# A nanobody against a Dhillonvirus VRR-NUC domain-containing protein

The nanobody covered a stretch of β-strand, with neighboring helices and loops, on the VRR-NUC domain-containing protein from Dhillonvirus. All structures and binding effects here were computed, and none was measured.

Target sequence: MTPEGKIQSHLMKLVKAVGGFCRKVAWEGRAGAPDLIIIINGKIVFVEVKRPGGKPKPHQVREHERMARRGADVRVIDNIADCDLLVAELVA

Starting nanobody: QVQLVESGGGLVQAGGSLRLSCAASGFTVTKYIMAWYRQAPGKEREWVAAISGGGGITKYADSVKGRFTISRDNAKNTVYLQMNSLKPEDTAVYYCYVNMYRHYWGQGTQVTVSA

Numbering is sequential along each chain, not by an antibody scheme. Initially, CDR3 paired its backbone with target V74 and V76, while CDR1 and CDR2 met the helix around target L85. A script made each design by mutating the best so far, the incumbent.

## CDR3 and the target strand

The opening design, S52N with R102L, sharply reduced predicted binding. In CDR2, S52 had rested against target L85, and in CDR3, R102 against target V61. The mutant could not be placed reliably, leaving the responsible mutation unclear.

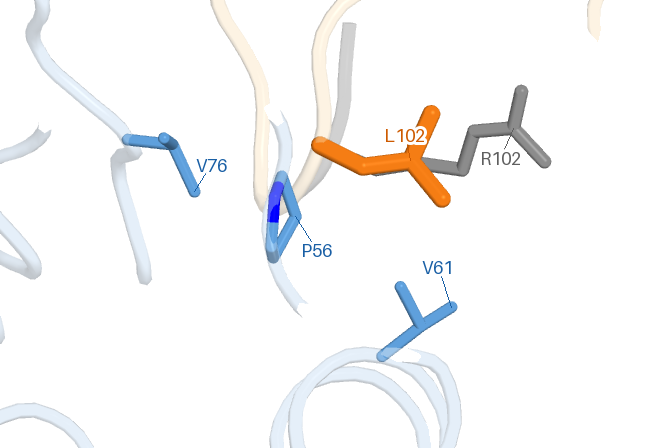
Binder R102L near target P56, V61 and V76, with the old side chain gray, the new one orange and target residues blue. Here and below, any dashes link polar atoms that lie close in one sampled model; a bond that most other predictions lack is treated as absent in the text.

With M100W in CDR3, the modelled interface deteriorated badly. M100 had hydrogen-bonded to target V76 backbone to backbone. Tryptophan can make that bond too, so the old contact did not explain why no dependable pose emerged.

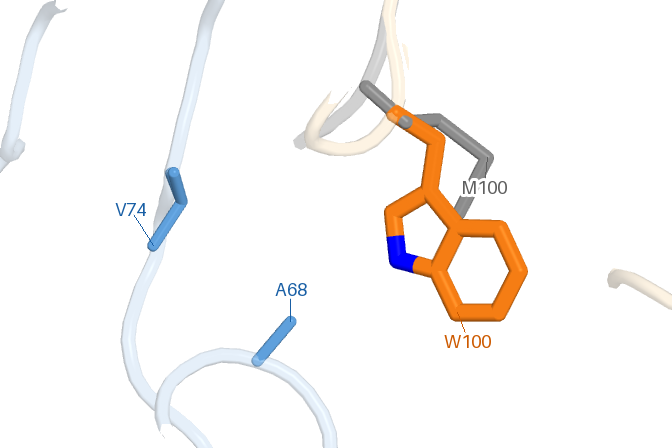
Binder M100W beside target A68 and V74.

N99D plus Y101S greatly reduced predicted binding and left the docking uncertain. Binder N99 had hydrogen-bonded to target D82 and the V76 backbone, while binder Y101 lay against target H64, E65, A68 and V74. Aspartate may have repelled target D82, and serine would cover far less surface than a ring.

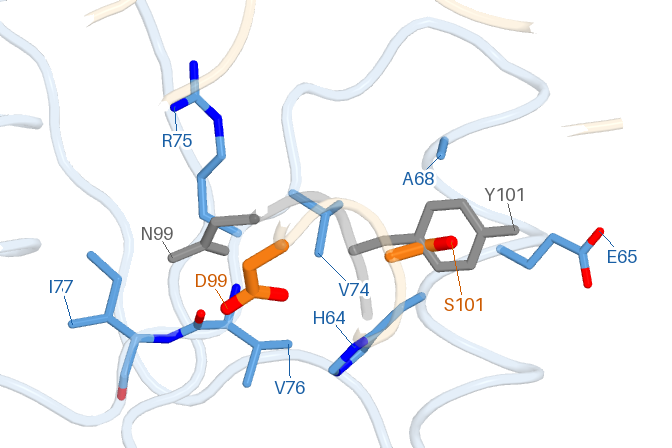
Binder Y101S and N99D, laid onto the earlier pose, with target H64, E65, V74 and V76.

Combining Y32D and R102G also made the modelled interface much worse, with no trustworthy placement. In CDR1, Y32 had leaned on target R75. Losing that ring, or the arginine that reached target V61, could have been responsible.

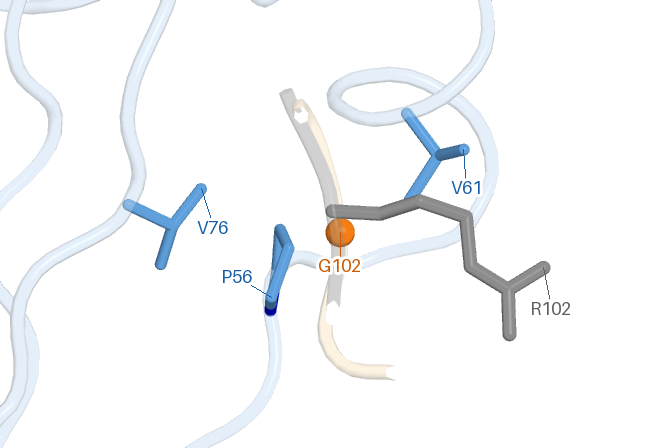
Binder R102G near target P56, V61 and V76.

Predicted binding fell steeply with Y101W and R102L. No reliable complex formed in the model. The larger indole may have fitted poorly by target H64, but R102L had already appeared in a losing design.

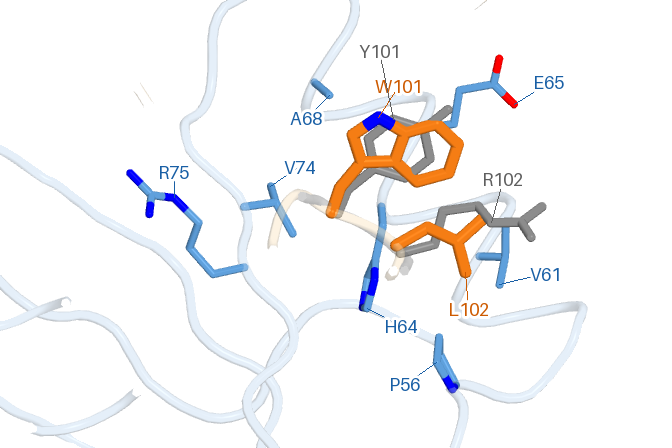
Binder Y101W and R102L with target V61, H64, E65 and V74.

Y101P alone caused a large drop in predicted binding, leaving the pose unresolved. The tyrosine's backbone had hydrogen-bonded to target H64 and V74. Proline lacks an amide hydrogen and constrains the chain, so it probably disturbed this pairing as well as removing the ring.

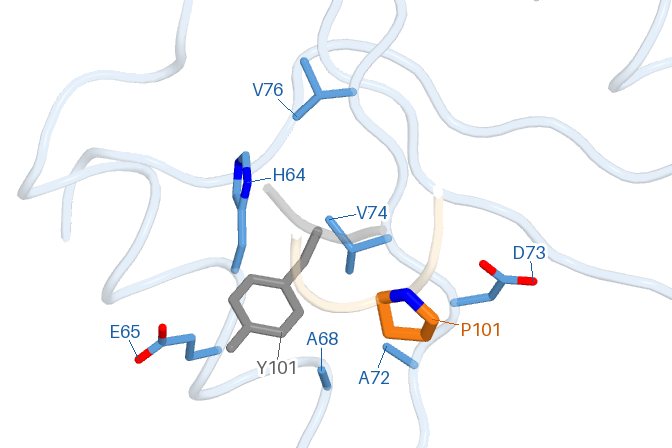
Binder Y101P among target H64, E65, A68 and V74.

I51R with N99S improved predicted binding, and this design became the incumbent. In CDR2, I51 had made no steady contact, and R51 only grazed target L85. Binder S99 kept the bond to the target V76 backbone but lost the one to D82. Binder Y101 traded target A68 for V61, while binder Y97 and H103 lost hydrogen bonds to target D82 and V76, respectively. These contacts did not explain the gain.

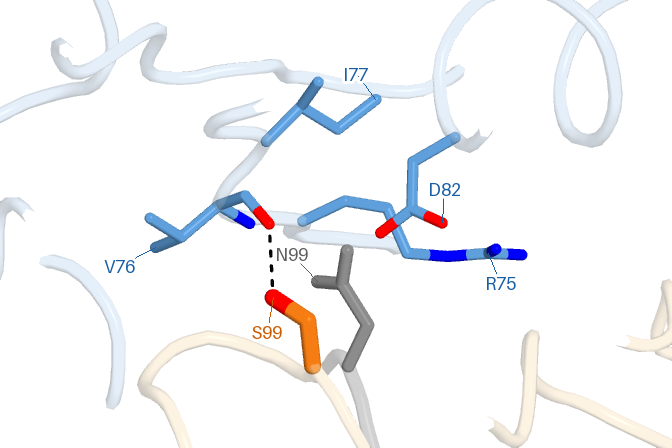
Binder N99S near target V76, I77 and D82.

## The helices beside the strand

I33N with Y101F severely reduced predicted binding and gave no credible pose. In CDR1, I33 had nestled against target D82, L85 and L86. A polar amide probably suited those leucines poorly, though the missing tyrosine hydroxyl may also have mattered.

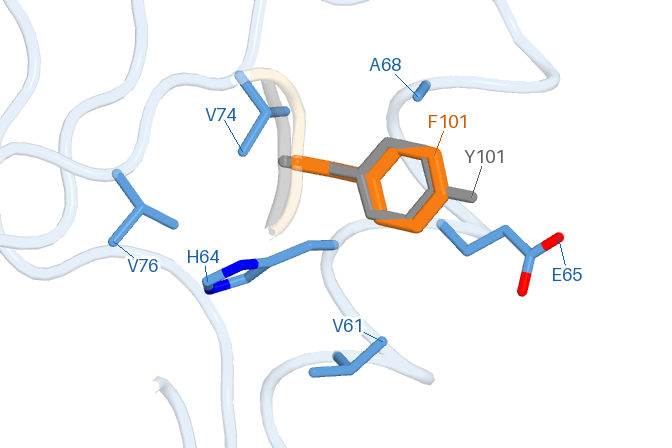
Binder Y101F with target V61, H64, E65 and V74.

The modelled interface deteriorated greatly under S99L and Y101I, and the new contacts could not be established. Leucine lacked serine's hydrogen-bonding group next to target V76, and branched isoleucine may have been a poor substitute for a flat ring against target H64.

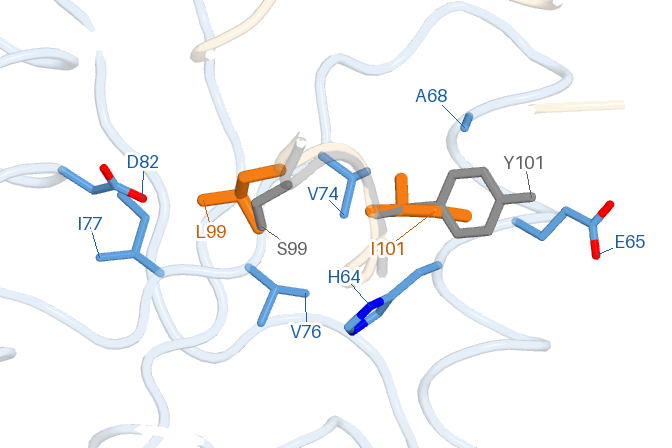
Binder Y101I and S99L, laid onto the earlier pose, with target H64, V74, V76 and D82.

S99G and R102G together cut predicted binding heavily, again without a reliable placement. They removed side chains that had met target V76 and V61, and the glycines may also have loosened CDR3.

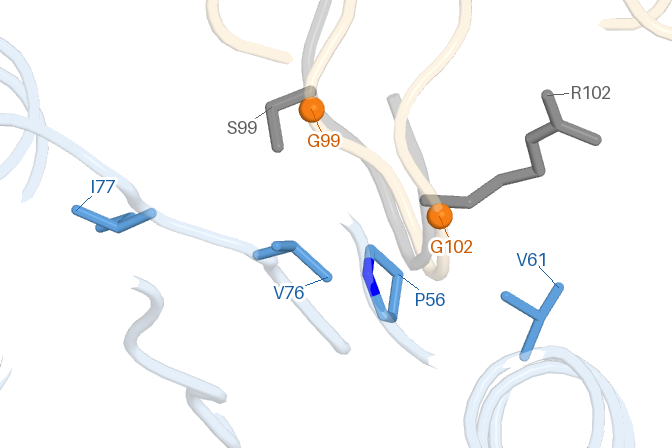
Binder R102G and S99G near target P56, V61, V76 and I77.

For G54H with Y101D, predicted binding was much reduced. In CDR2, H54 settled against target E89, which glycine had only brushed. Binder D101 kept its backbone bonds but lost packing on target V61, E65 and V74, and its negative charge near E65 was a likely penalty. Binder S52 and K59 also slipped off target L85 and A81, respectively.

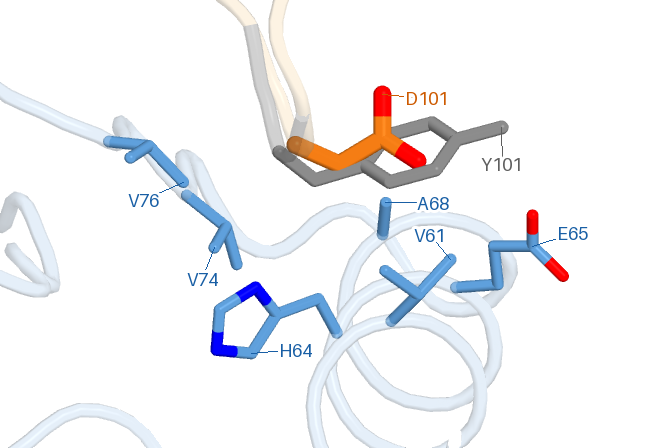
Binder Y101D beside target V61, H64, E65 and V74.

G53N in CDR2 strongly reduced predicted binding by itself. The glycine backbone had hydrogen-bonded to target E89, whereas the mutant had no dependable pose. The loop may have needed glycine's small size or conformational freedom.

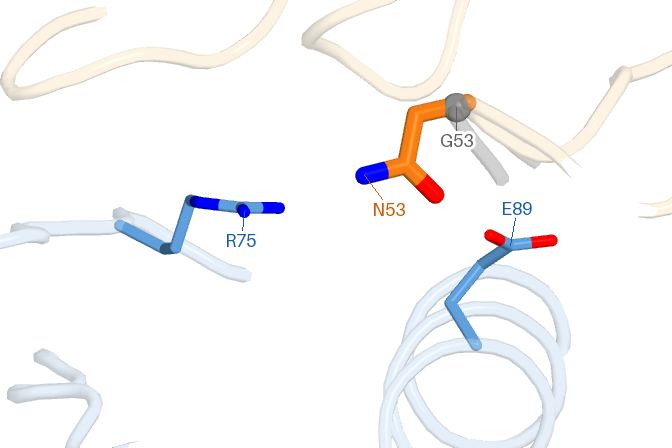
Binder G53N with target R75 and E89.

Pairing G54R with M100W reduced predicted binding. Binder W100 preserved the backbone bond to target V76, and binder Y97 and H103 regained their hydrogen bonds. Binder R54 lay against target E89 but also approached target K43, so repulsion between positive charges may have contributed.

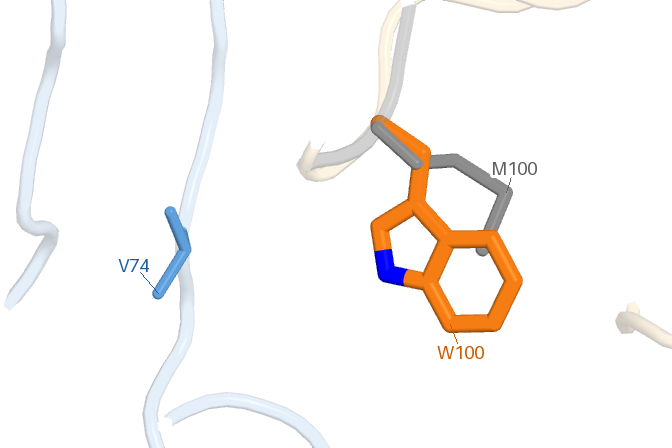
Binder M100W next to target V74.

## Around target D78 and D82

The reversion S99N made the modelled interface deteriorate. Yet it restored hydrogen bonds from binder N99 and Y97 to target D82, and from binder H103 to target V76. Serine was therefore preferred in the R51 background, for reasons the contacts did not reveal.

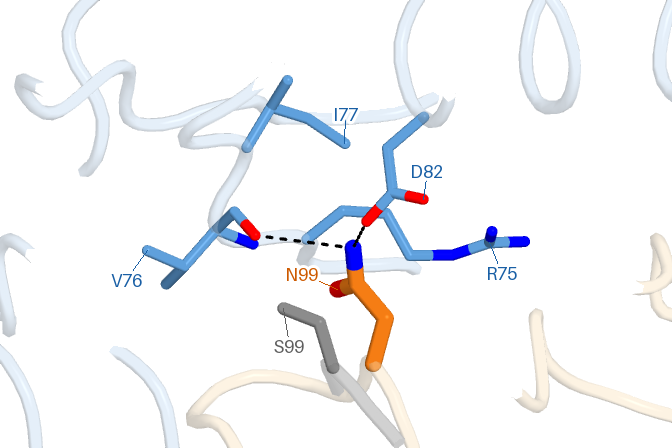
Binder S99N near target V76, I77 and D82.

Y97K in CDR3 greatly improved predicted binding and was carried forward. The tyrosine had hardly reached target D78 and D82, whereas lysine formed salt bridges with both. A flexible, positive side chain plausibly complemented this acidic patch. Meanwhile, binder H103 replaced S99 as a hydrogen-bond partner of the target V76 backbone.

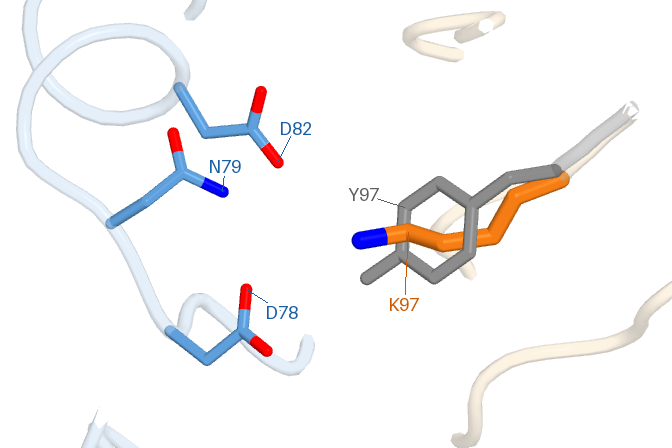
Binder Y97K with target D78, N79 and D82.

## CDR1 and its neighboring loops

Y32F with M100W improved the modelled interface, and both joined the incumbent. Binder F32 still leaned on target R75, and binder W100 still paired with target V76, while binder K97 lost its bridge to target D82. Nothing there accounted for the gain. M100W had featured in losing designs, so its effect may have depended on context, but neither mutation could be credited alone.

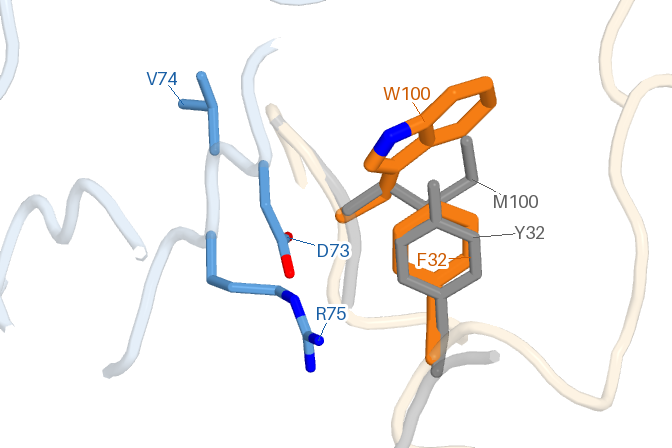
Binder M100W and Y32F beside target D73, V74 and R75.

Predicted binding dropped sharply with F32T and Y101H. Binder T32 kept contact with target R75 and added a hydrogen bond to it, and binder H101 retained the tyrosine's partners, although binder I33 lost target L86. The smaller, more polar side chains may have buried less hydrophobic surface.

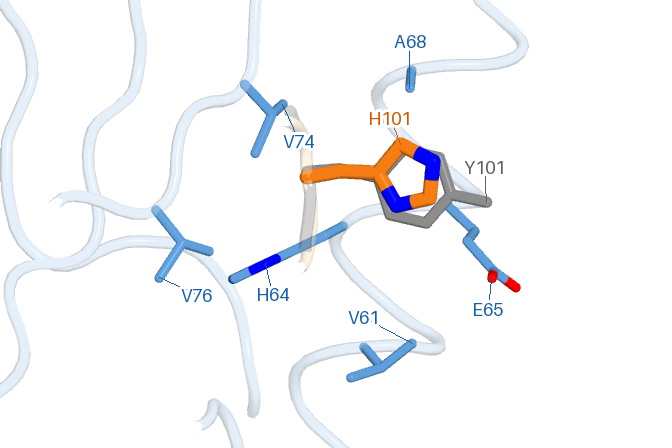
Binder Y101H among target H64, E65, A68 and V74.

R51Y left predicted binding essentially unchanged, so the incumbent kept arginine. Either side chain only skimmed target L85, suggesting a peripheral position. A new backbone hydrogen bond from binder G54 to target E89 brought no evident benefit.

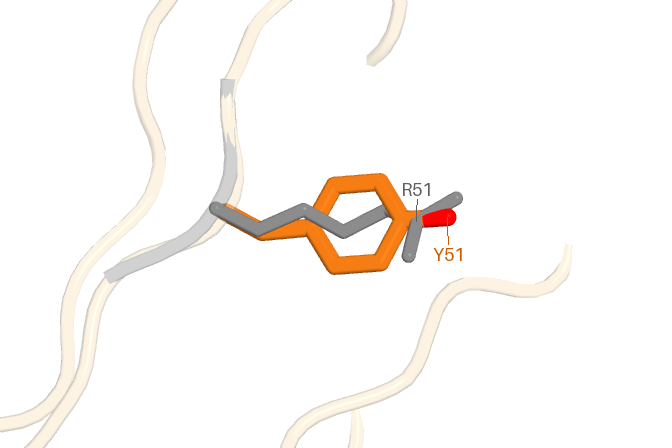
Binder R51Y, with no target residue close enough to be drawn.

With I33M, the modelled interface deteriorated greatly. Methionine touched target D82, L85 and L86 as isoleucine had, and binder K97 recovered its bridge to target D82. However, binder F32 lost target R75, binder S52 lost target L85, and binder S99 lost a hydrogen bond it had by then formed with target D82. The longer, unbranched side chain may have shifted how the surrounding loops sat.

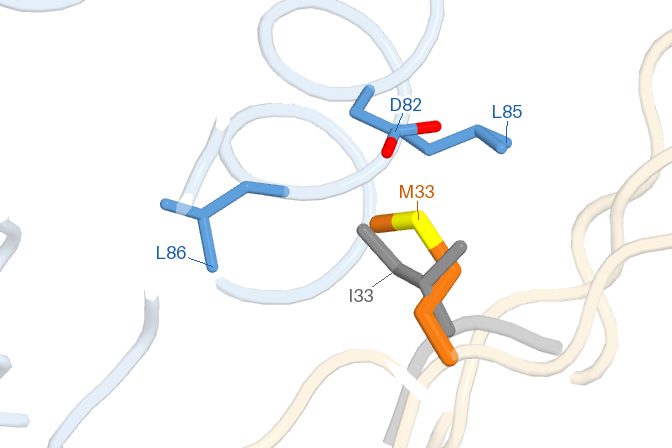
Binder I33M against target D82, L85 and L86.

## What this surface wants from a binder

The best design carried Y32F, I51R, Y97K, N99S and M100W, and its predicted binding was far better than the starting nanobody's.

Final sequence: QVQLVESGGGLVQAGGSLRLSCAASGFTVTKFIMAWYRQAPGKEREWVAARSGGGGITKYADSVKGRFTISRDNAKNTVYLQMNSLKPEDTAVYYCKVSWYRHYWGQGTQVTVSA

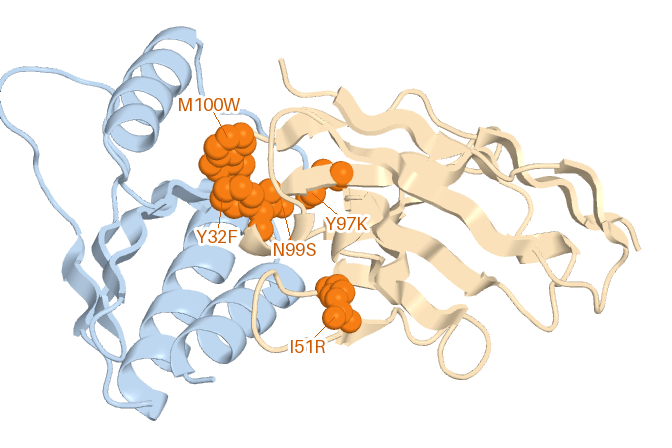
The whole final complex, with the target pale blue, the binder pale orange and side chains that differ from the start as orange spheres.

The predictions favored a CDR3 whose backbone at positions 100 and 101 paired with target V76 and V74. Around that pairing, they preferred lysine at 97 facing the acidic patch at target D78, serine at 99, and tyrosine at 101 against the helix bearing target H64. Binder R102 and H103 extended the contact to target V61 and D78.

On the helix around target L85, the favored binder kept branched, hydrophobic I33 and glycine at 53, supported by W47, S52, I57 and a salt bridge from K59 to target D84. It also kept an aromatic ring at 32 against target R75, while binder position 51 accepted arginine or tyrosine.

The clearest things to avoid in the binder were proline at 101, asparagine at 53 and methionine at 33. Every other replacement of Y101, and those of G54 and R102, also reduced predicted binding, though always alongside another mutation. With that caveat, the predictions argued against placing like charges near target E65 or K43.